# Editing a minibinder against an Eikenella HMA domain-containing protein

The target was an HMA domain-containing protein from Eikenella.

Target sequence: MPQMLIQVSGMKNKTDGDRLVLKGETVAGVRMVNANHDDGRVVITHGDGFDLEAFKAALSAEGFTVA

Starting binder: SFFDDARRELERYEREFERLARDFADSDDEFVQLDISNMANKIRRLKRKLEQRDPEAYREFQKVIEQLKDLIAILRELQ

Backbone model:
């Protein structure tokens, strides 16, 4: 099951991390999102139909920036 | 009841998850460490909701159990 590690800025606390996870998990093809708000690392577990650009757009709508 | 059945199912998968996670306690793999810590938090929150018979558990249980099964499969492959 494929996983991708990305760097994200804009998470200031655990609440931001939880918000990122909830939004990211609405994106098509995403099975699970896990985030570390302290260092900005995000792991995406995904299947078929995952589109990284759609994921980036969803996070941008919440004020997060994918590096 | 749903709450009792869900708690038993969650606890069954939780036991396997914890057994597997012990093999990765000292891993430097950032994927694994983030996945394990976040899943442990999800399980703790869901167990609390099930114990309290919180109706939010209806929406949350199926998603968390499927994510937990996915993580178990990932950890087995990495052993």
């Amino acid at each position: 099951m494929p996983q991708m590690l990305i760097q994200v800025s804009g998470m200031k606390n655990k609440t931001d991390g939880d918000r990122l996870v909830l939004k990211g998990e609405t994106v098509a093809g995403v099975r699970m999102v896990n985030a570390n708000h302290d260092d900005g690392r995000v792991v995406i577990t995904h299947g078929d139909g995952f589109d990284l650009e759609a994921f980036k757009a969803a996070l941008s709508a919440e004020g997060f920036t994918v590096a | 009841s749903f709450f009792d059945d869900a708690r038993r199912e969650l606890e069954r998968y939780e036991r396997e998850f914890e057994r597997l996670a012990r093999d990765f306690a000292d891993s430097d793999d950032e994927f694994v460490q983030l996945d394990i810590s976040n899943m442990a938090n999800k399980i703790r929150r869901l167990k609390r909701k099930l114990e309290q018979r919180d109706p939010e558990a209806y929406r949350e249980f199926q998603k968390v159990i499927e994510q937990l099964k996915d993580l178990i499969a990932i950890l087995r492959e990495l052993q």

None of these binders was made or tested; all structures and binding outcomes are computed predictions.

## The polar side of helix 3

Design 1 made the edit Q67L and was predicted to bind far worse than the starting binder, which remained the current lead. On binder helix 3, Gln67 had hydrogen-bonded to target Glu25 and the backbone of target Arg31 while resting against target Met32. The variant had no reliable bound structure, but a leucine side chain cannot form hydrogen bonds, so their loss was a likely cause.

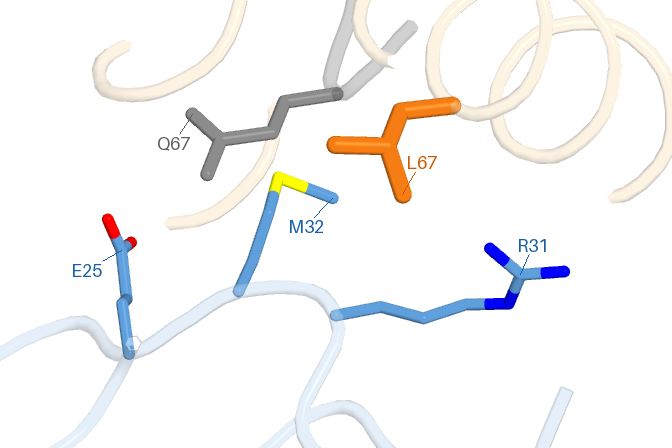
Q67L beside target Glu25, Arg31 and Met32, with the old side chain in gray, the new one in orange and target residues in blue. Dashes in these pictures mark polar contacts in a single prediction; the text follows the consensus of the predictions, so the two can differ.

Design 2, the K63Q/Q67R variant of the current lead, was predicted to be much the weaker binder. Binder Lys63 had formed a salt bridge with target Glu25, also a partner of binder Gln67. Glutamine removed the charge at 63, and arginine put a longer, positive side chain at 67. Moving the charge apparently did not replace the original arrangement, although the new contacts were uncertain.

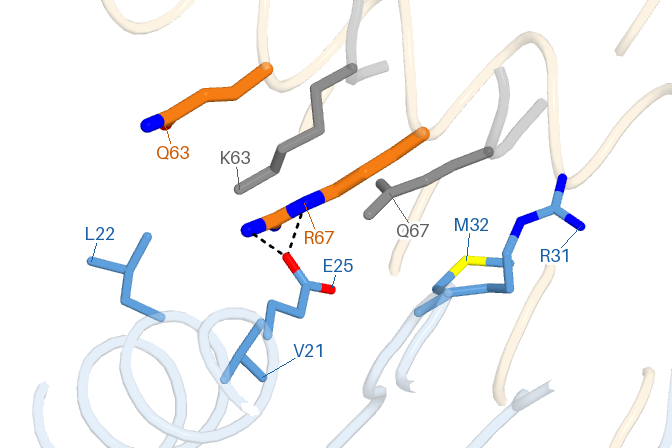
K63Q/Q67R with target Val21, Leu22, Glu25, Arg31 and Met32.

## Helices 2 and 3 across the target's strands

After L34H/M39Q in design 3, the modelled interface was much less stable. On binder helix 2, Leu34 had lain against target Asn34, Ala35, Asn36, Val42 and Val43, while Met39 only grazed target Met32. Both replacements were more polar, and histidine's rigid ring may have fitted leucine's site poorly. With no dependable placement of the variant, neither edit could be singled out.

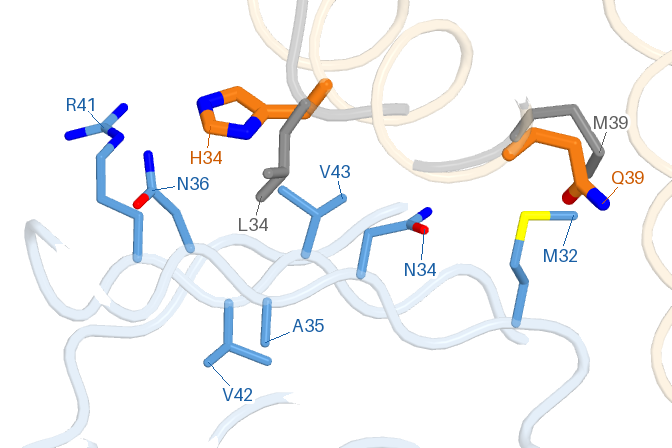
L34H/M39Q with target Met32, Asn34, Ala35, Asn36, Arg41, Val42 and Val43.

With E30R/D70F, design 4 was expected to bind far worse than the current lead. Binder Glu30 had formed a salt bridge with target Arg41, and binder Asp70 had paired with target Arg31 while touching target Met1. The edits reversed one charge and replaced the other with an aromatic ring. No clear binding arrangement emerged, plausibly because these arginines had lost their acidic partners.

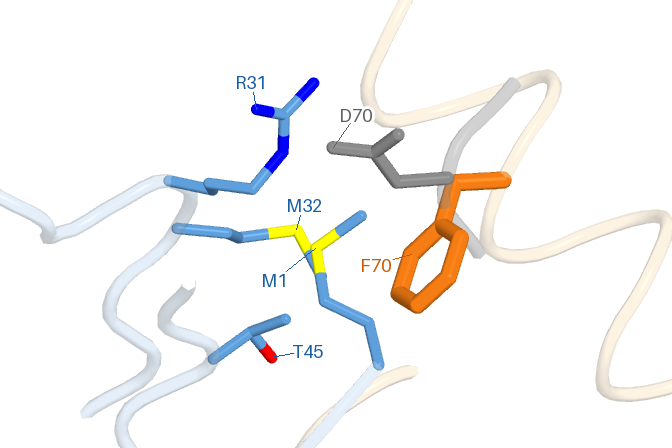
D70F near target Met1, Arg31, Met32 and Thr45.

Design 5 added L34I/Q67H to the current lead and was computed to be a much weaker binder, with no settled position on the target. Isoleucine kept binder position 34 hydrophobic but branched closer to the backbone. Histidine can form hydrogen bonds, yet may not have reached target Glu25 and the Arg31 backbone as Gln67 had. Either change in shape could have been responsible.

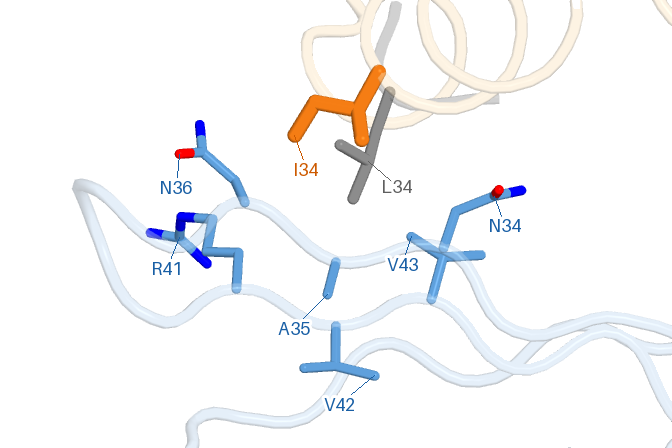
L34I, overlaid on the earlier design's pose, with target Asn34, Ala35, Asn36, Arg41, Val42 and Val43.

The interface after F31Y/L34Y, in design 6, was predicted to be less stable. Binder Phe31 had rested on target Gln3, Met4, Leu5 and Val43, sharing the last with binder Leu34. Tyrosine added a hydroxyl at 31 and a much larger side chain at 34. Crowding against the strands was a possible cause, but the variant's placement was too uncertain to show it.

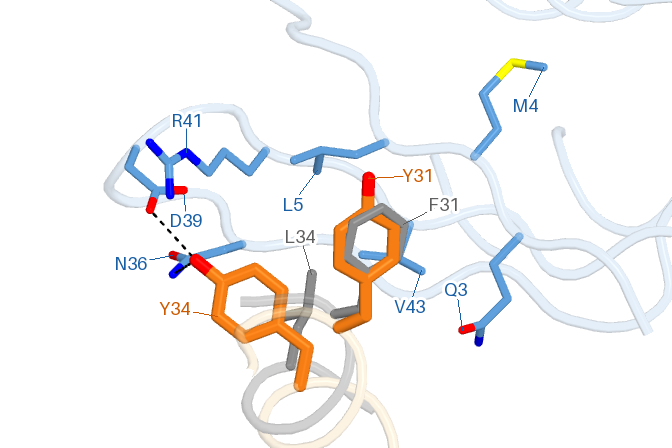
F31Y/L34Y with target Gln3, Met4, Leu5, Asn36, Asp39, Arg41 and Val43.

With K63N/D70S, design 7 was predicted to bind far worse. Both edits put short, neutral side chains on binder helix 3, where Lys63 and Asp70 had formed salt bridges with target Glu25 and Arg31. No trustworthy complex was obtained, but the result suggested that polarity could not stand in for charge at one or both sites.

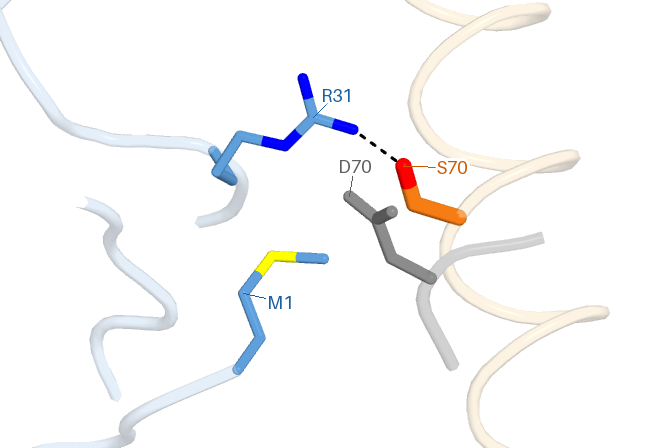
D70S beside target Met1 and Arg31.

Design 8, built from the current lead with L34N/I74N, was much the weaker binder in the prediction. Binder Leu34 had covered the strand surface around target Ala35 and Val43, and binder Ile74 had leaned on target Gln3. Asparagine offers less nonpolar surface and is costly to bury without hydrogen-bond partners. That might have hurt at either site, though the new contacts could not be established.

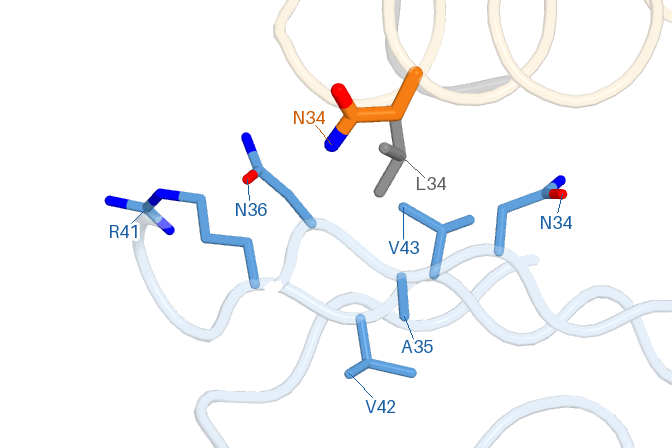
L34N, overlaid on the earlier design's pose, with target Asn34, Ala35, Asn36, Arg41, Val42 and Val43.

After D70N alone, in design 9, the computed interface was far less stable. Asparagine nearly matches aspartate in size but has no charge for a salt bridge with target Arg31. Although the variant could not be placed reliably, this single edit pointed to the negative charge of binder Asp70 as important.

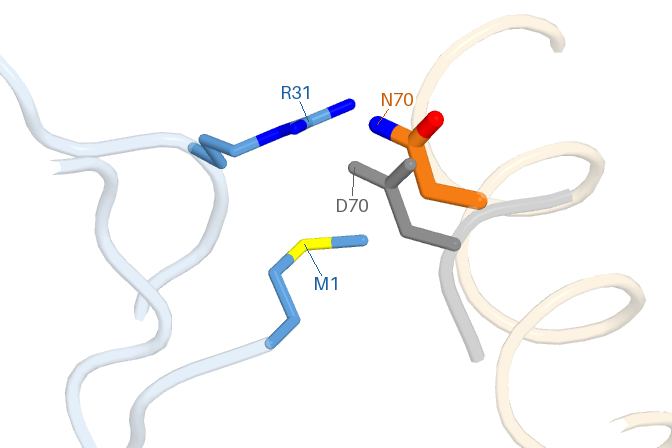
D70N beside target Met1 and Arg31.

Design 10 carried L34F/M39K and was expected to bind far worse, leaving the starting binder as the current lead. Phenylalanine may have been too bulky for binder Leu34's place on the strands, or lysine may have brought an unpaired charge near target Met32. The bound structure was too doubtful to separate these explanations.

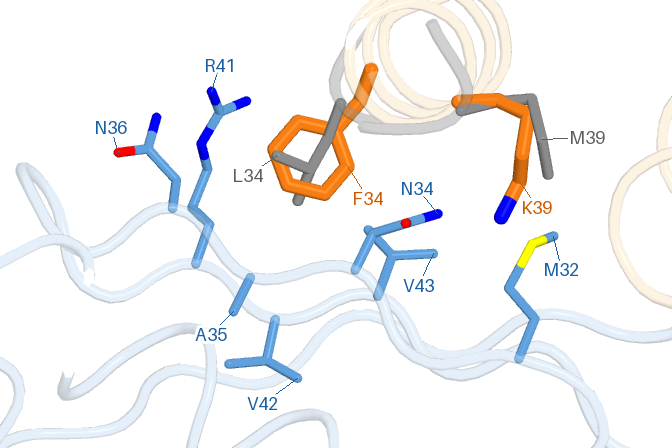
L34F/M39K with target Met32, Asn34, Ala35, Asn36, Arg41, Val42 and Val43.

## Around the target's N-terminus and Asn34

Design 11, the R19D/D35Q variant, was predicted to be much the stronger binder and became the current lead. Binder position 19, on helix 1, had no lasting target contact before or after. On helix 2, Asp35 had hydrogen-bonded to target Gln3 and Asn34; Gln35 kept the bond to Gln3 and lay against Asn34. A longer, neutral amide may have suited this uncharged patch by being cheaper to remove from water. The contacts did not explain so large a gain, however, and neither edit was tried alone.

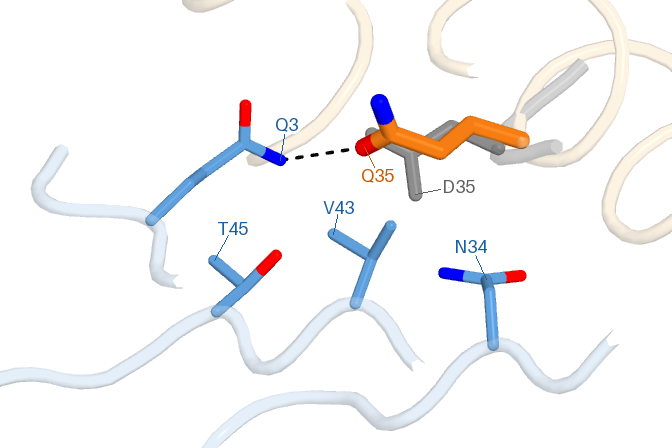
D35Q with target Gln3, Asn34, Val43 and Thr45.

After N38S/I74F in design 12, the modelled interface was much less stable than that of the current lead. Binder Ser38 kept Asn38's packing against target Asn34 and added a hydrogen bond to it, but Phe74 lost Ile74's contact with target Met1 and Gln3. Elsewhere, binder Lys42 gained a hydrogen bond to the target's Val33 backbone and binder Arg45 met target Asp18, while binder Gln35 slipped off target Asn34 and binder Arg44 approached the like charge of target Lys14. Lost packing and repulsion may have outweighed the additions.

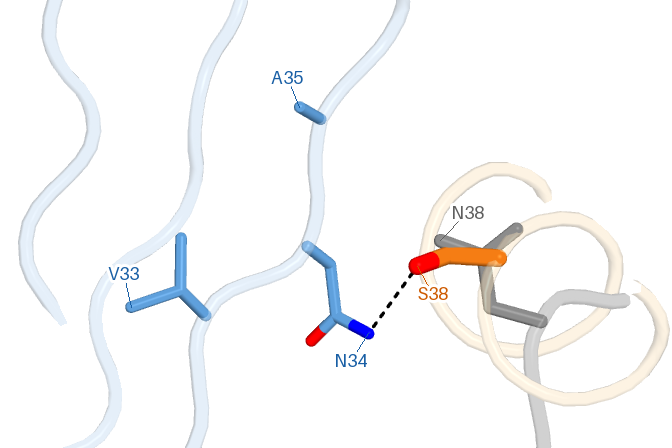
N38S with target Val33, Asn34 and Ala35.

With D70A, design 13 was predicted to bind worse than the current lead. Binder Ala70 still touched target Met1, but the salt bridge to target Arg31 was gone. As with D70N, the missing charge was the likely cause.

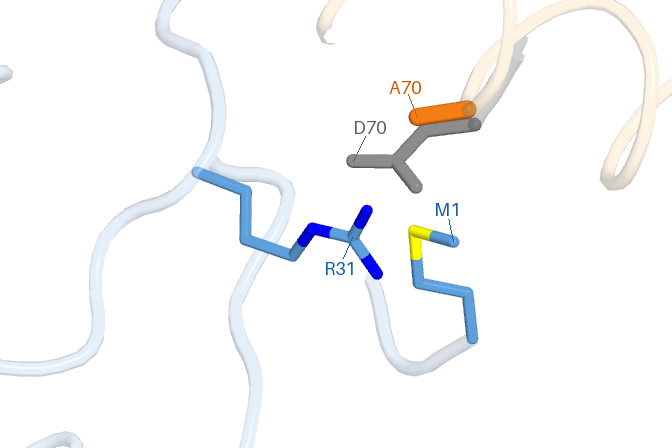
D70A beside target Met1 and Arg31.

## Along the face of helix 2

Design 14 introduced F31E, was computed to be a far stronger binder, and became the current lead. Binder Phe31 had touched target Gln3, Leu5 and Val43. Glu31 stayed against Leu5 and Val43 and formed a salt bridge with target Arg41. Glutamate probably suited this mixed surface because its methylene groups could pack while its charged tip complemented the nearby arginine.

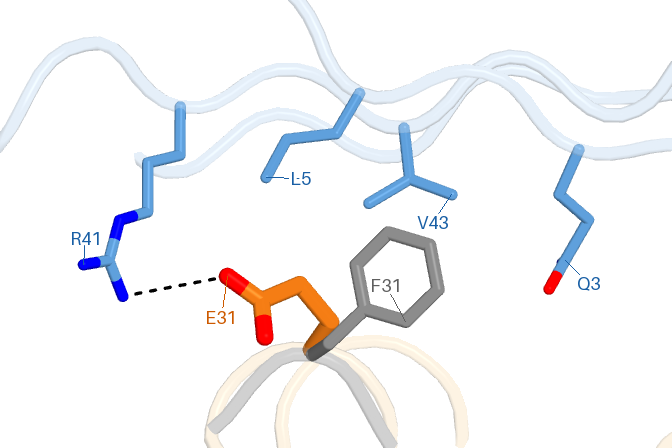
F31E with target Gln3, Leu5, Arg41 and Val43.

The interface after M39F, in design 15, was predicted to be much less stable. Binder Phe39 pressed against target Met32, which Met39 had only brushed. Binder Glu31 lost its salt bridge to target Arg41, and binder Asn38 traded its hydrogen bond to target Asn34 for packing there and a bond to the target's Ala35 backbone. Binder Gln35 also reached target Val43, and binder Glu30 left the like charge of target Asp39. The rigid ring may have shifted the helix into a poorer overall fit despite these local gains.

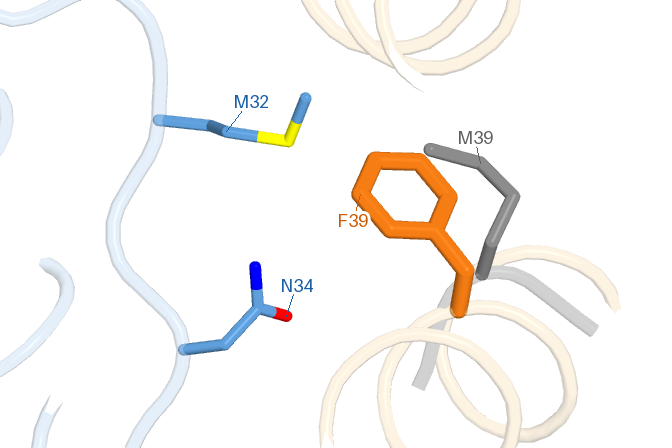
M39F with target Met32 and Asn34.

With L34V/N38G, design 16 was expected to bind better and became the current lead. Binder Val34 kept contact with target Asn34 and Ala35 and touched Val43 in place of Asn36. Gly38 gave up Asn38's hydrogen bond to target Asn34, but binder Gln35 switched from packing against that residue to hydrogen-bonding with it, and also met target Val43. Binder Glu30 moved away from target Asp39 and against Arg41, while binder Glu31 lost its salt bridge, which was evidently dispensable here. The smaller side chains may together have let the helix seat better.

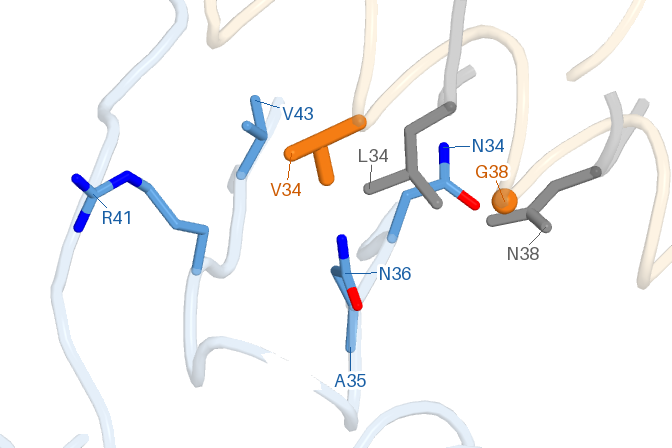
L34V/N38G with target Asn34, Ala35, Asn36, Arg41 and Val43.

Design 17, built from the current lead with V34A/K63R, was predicted to be much the weaker binder. Binder Ala34 only skimmed target Asn34, Arg41 and Val43, and binder Gln35 lost its hydrogen bond to target Gln3. Binder Arg63 preserved the salt bridge with target Glu25. Too little bulk at 34 was therefore the likelier cause, although the edits were not separated.

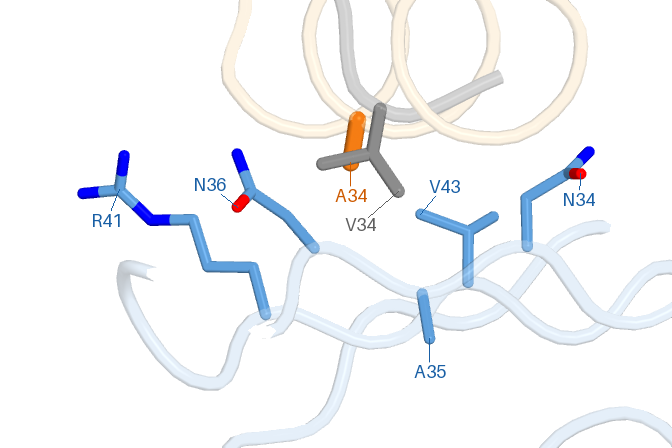
V34A with target Asn34, Ala35, Asn36, Arg41 and Val43.

## The whole interface

The best overall was design 16, which carried R19D/F31E/L34V/D35Q/N38G. It had a confidently modelled interface and was predicted to bind far better than the starting binder.

Final binder: SFFDDARRELERYEREFEDLARDFADSDDEEVQVQISGMANKIRRLKRKLEQRDPEAYREFQKVIEQLKDLIAILRELQ

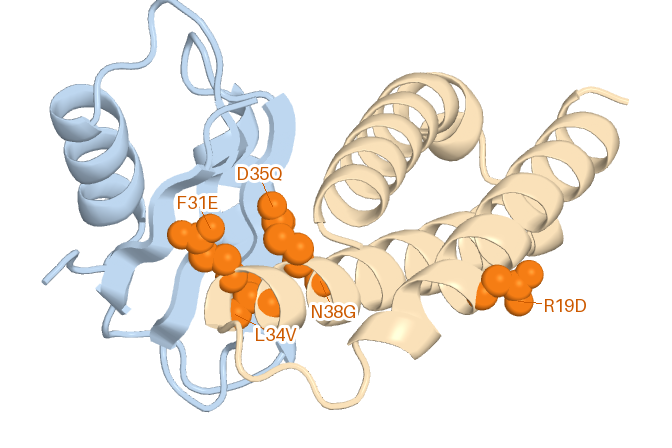
The final complex, with the target in pale blue, the binder in pale orange and side chains that differ from the start as orange spheres.

On binder helix 3, the predictions favored matched polar partners: a positive residue at 63 for target Glu25, glutamine at 67 for target Glu25 and the Arg31 backbone, and aspartate at 70 for target Arg31. Aliphatic Leu71 and Ile74 supplied packing against target Met32 and Gln3.

On binder helix 2, they favored glutamates at 30 and 31 near target Arg41, a compact hydrophobic valine at 34 together with glycine at 38, and glutamine at 35, which finally hydrogen-bonded to target Gln3, Asn34 and Thr45. Of these, only Glu31 was isolated by a single edit. Binder Asn41, Lys42 and Arg45 added polar contacts around target Lys14, Asp18 and Glu25, but were never varied.

The predictions argued against neutralizing binder Asp70, replacing Gln67 or putting phenylalanine at 39. Less directly, because the evidence came from paired edits, they also disfavored replacing Ile74 and using aromatic, polar or very small side chains at binder position 34.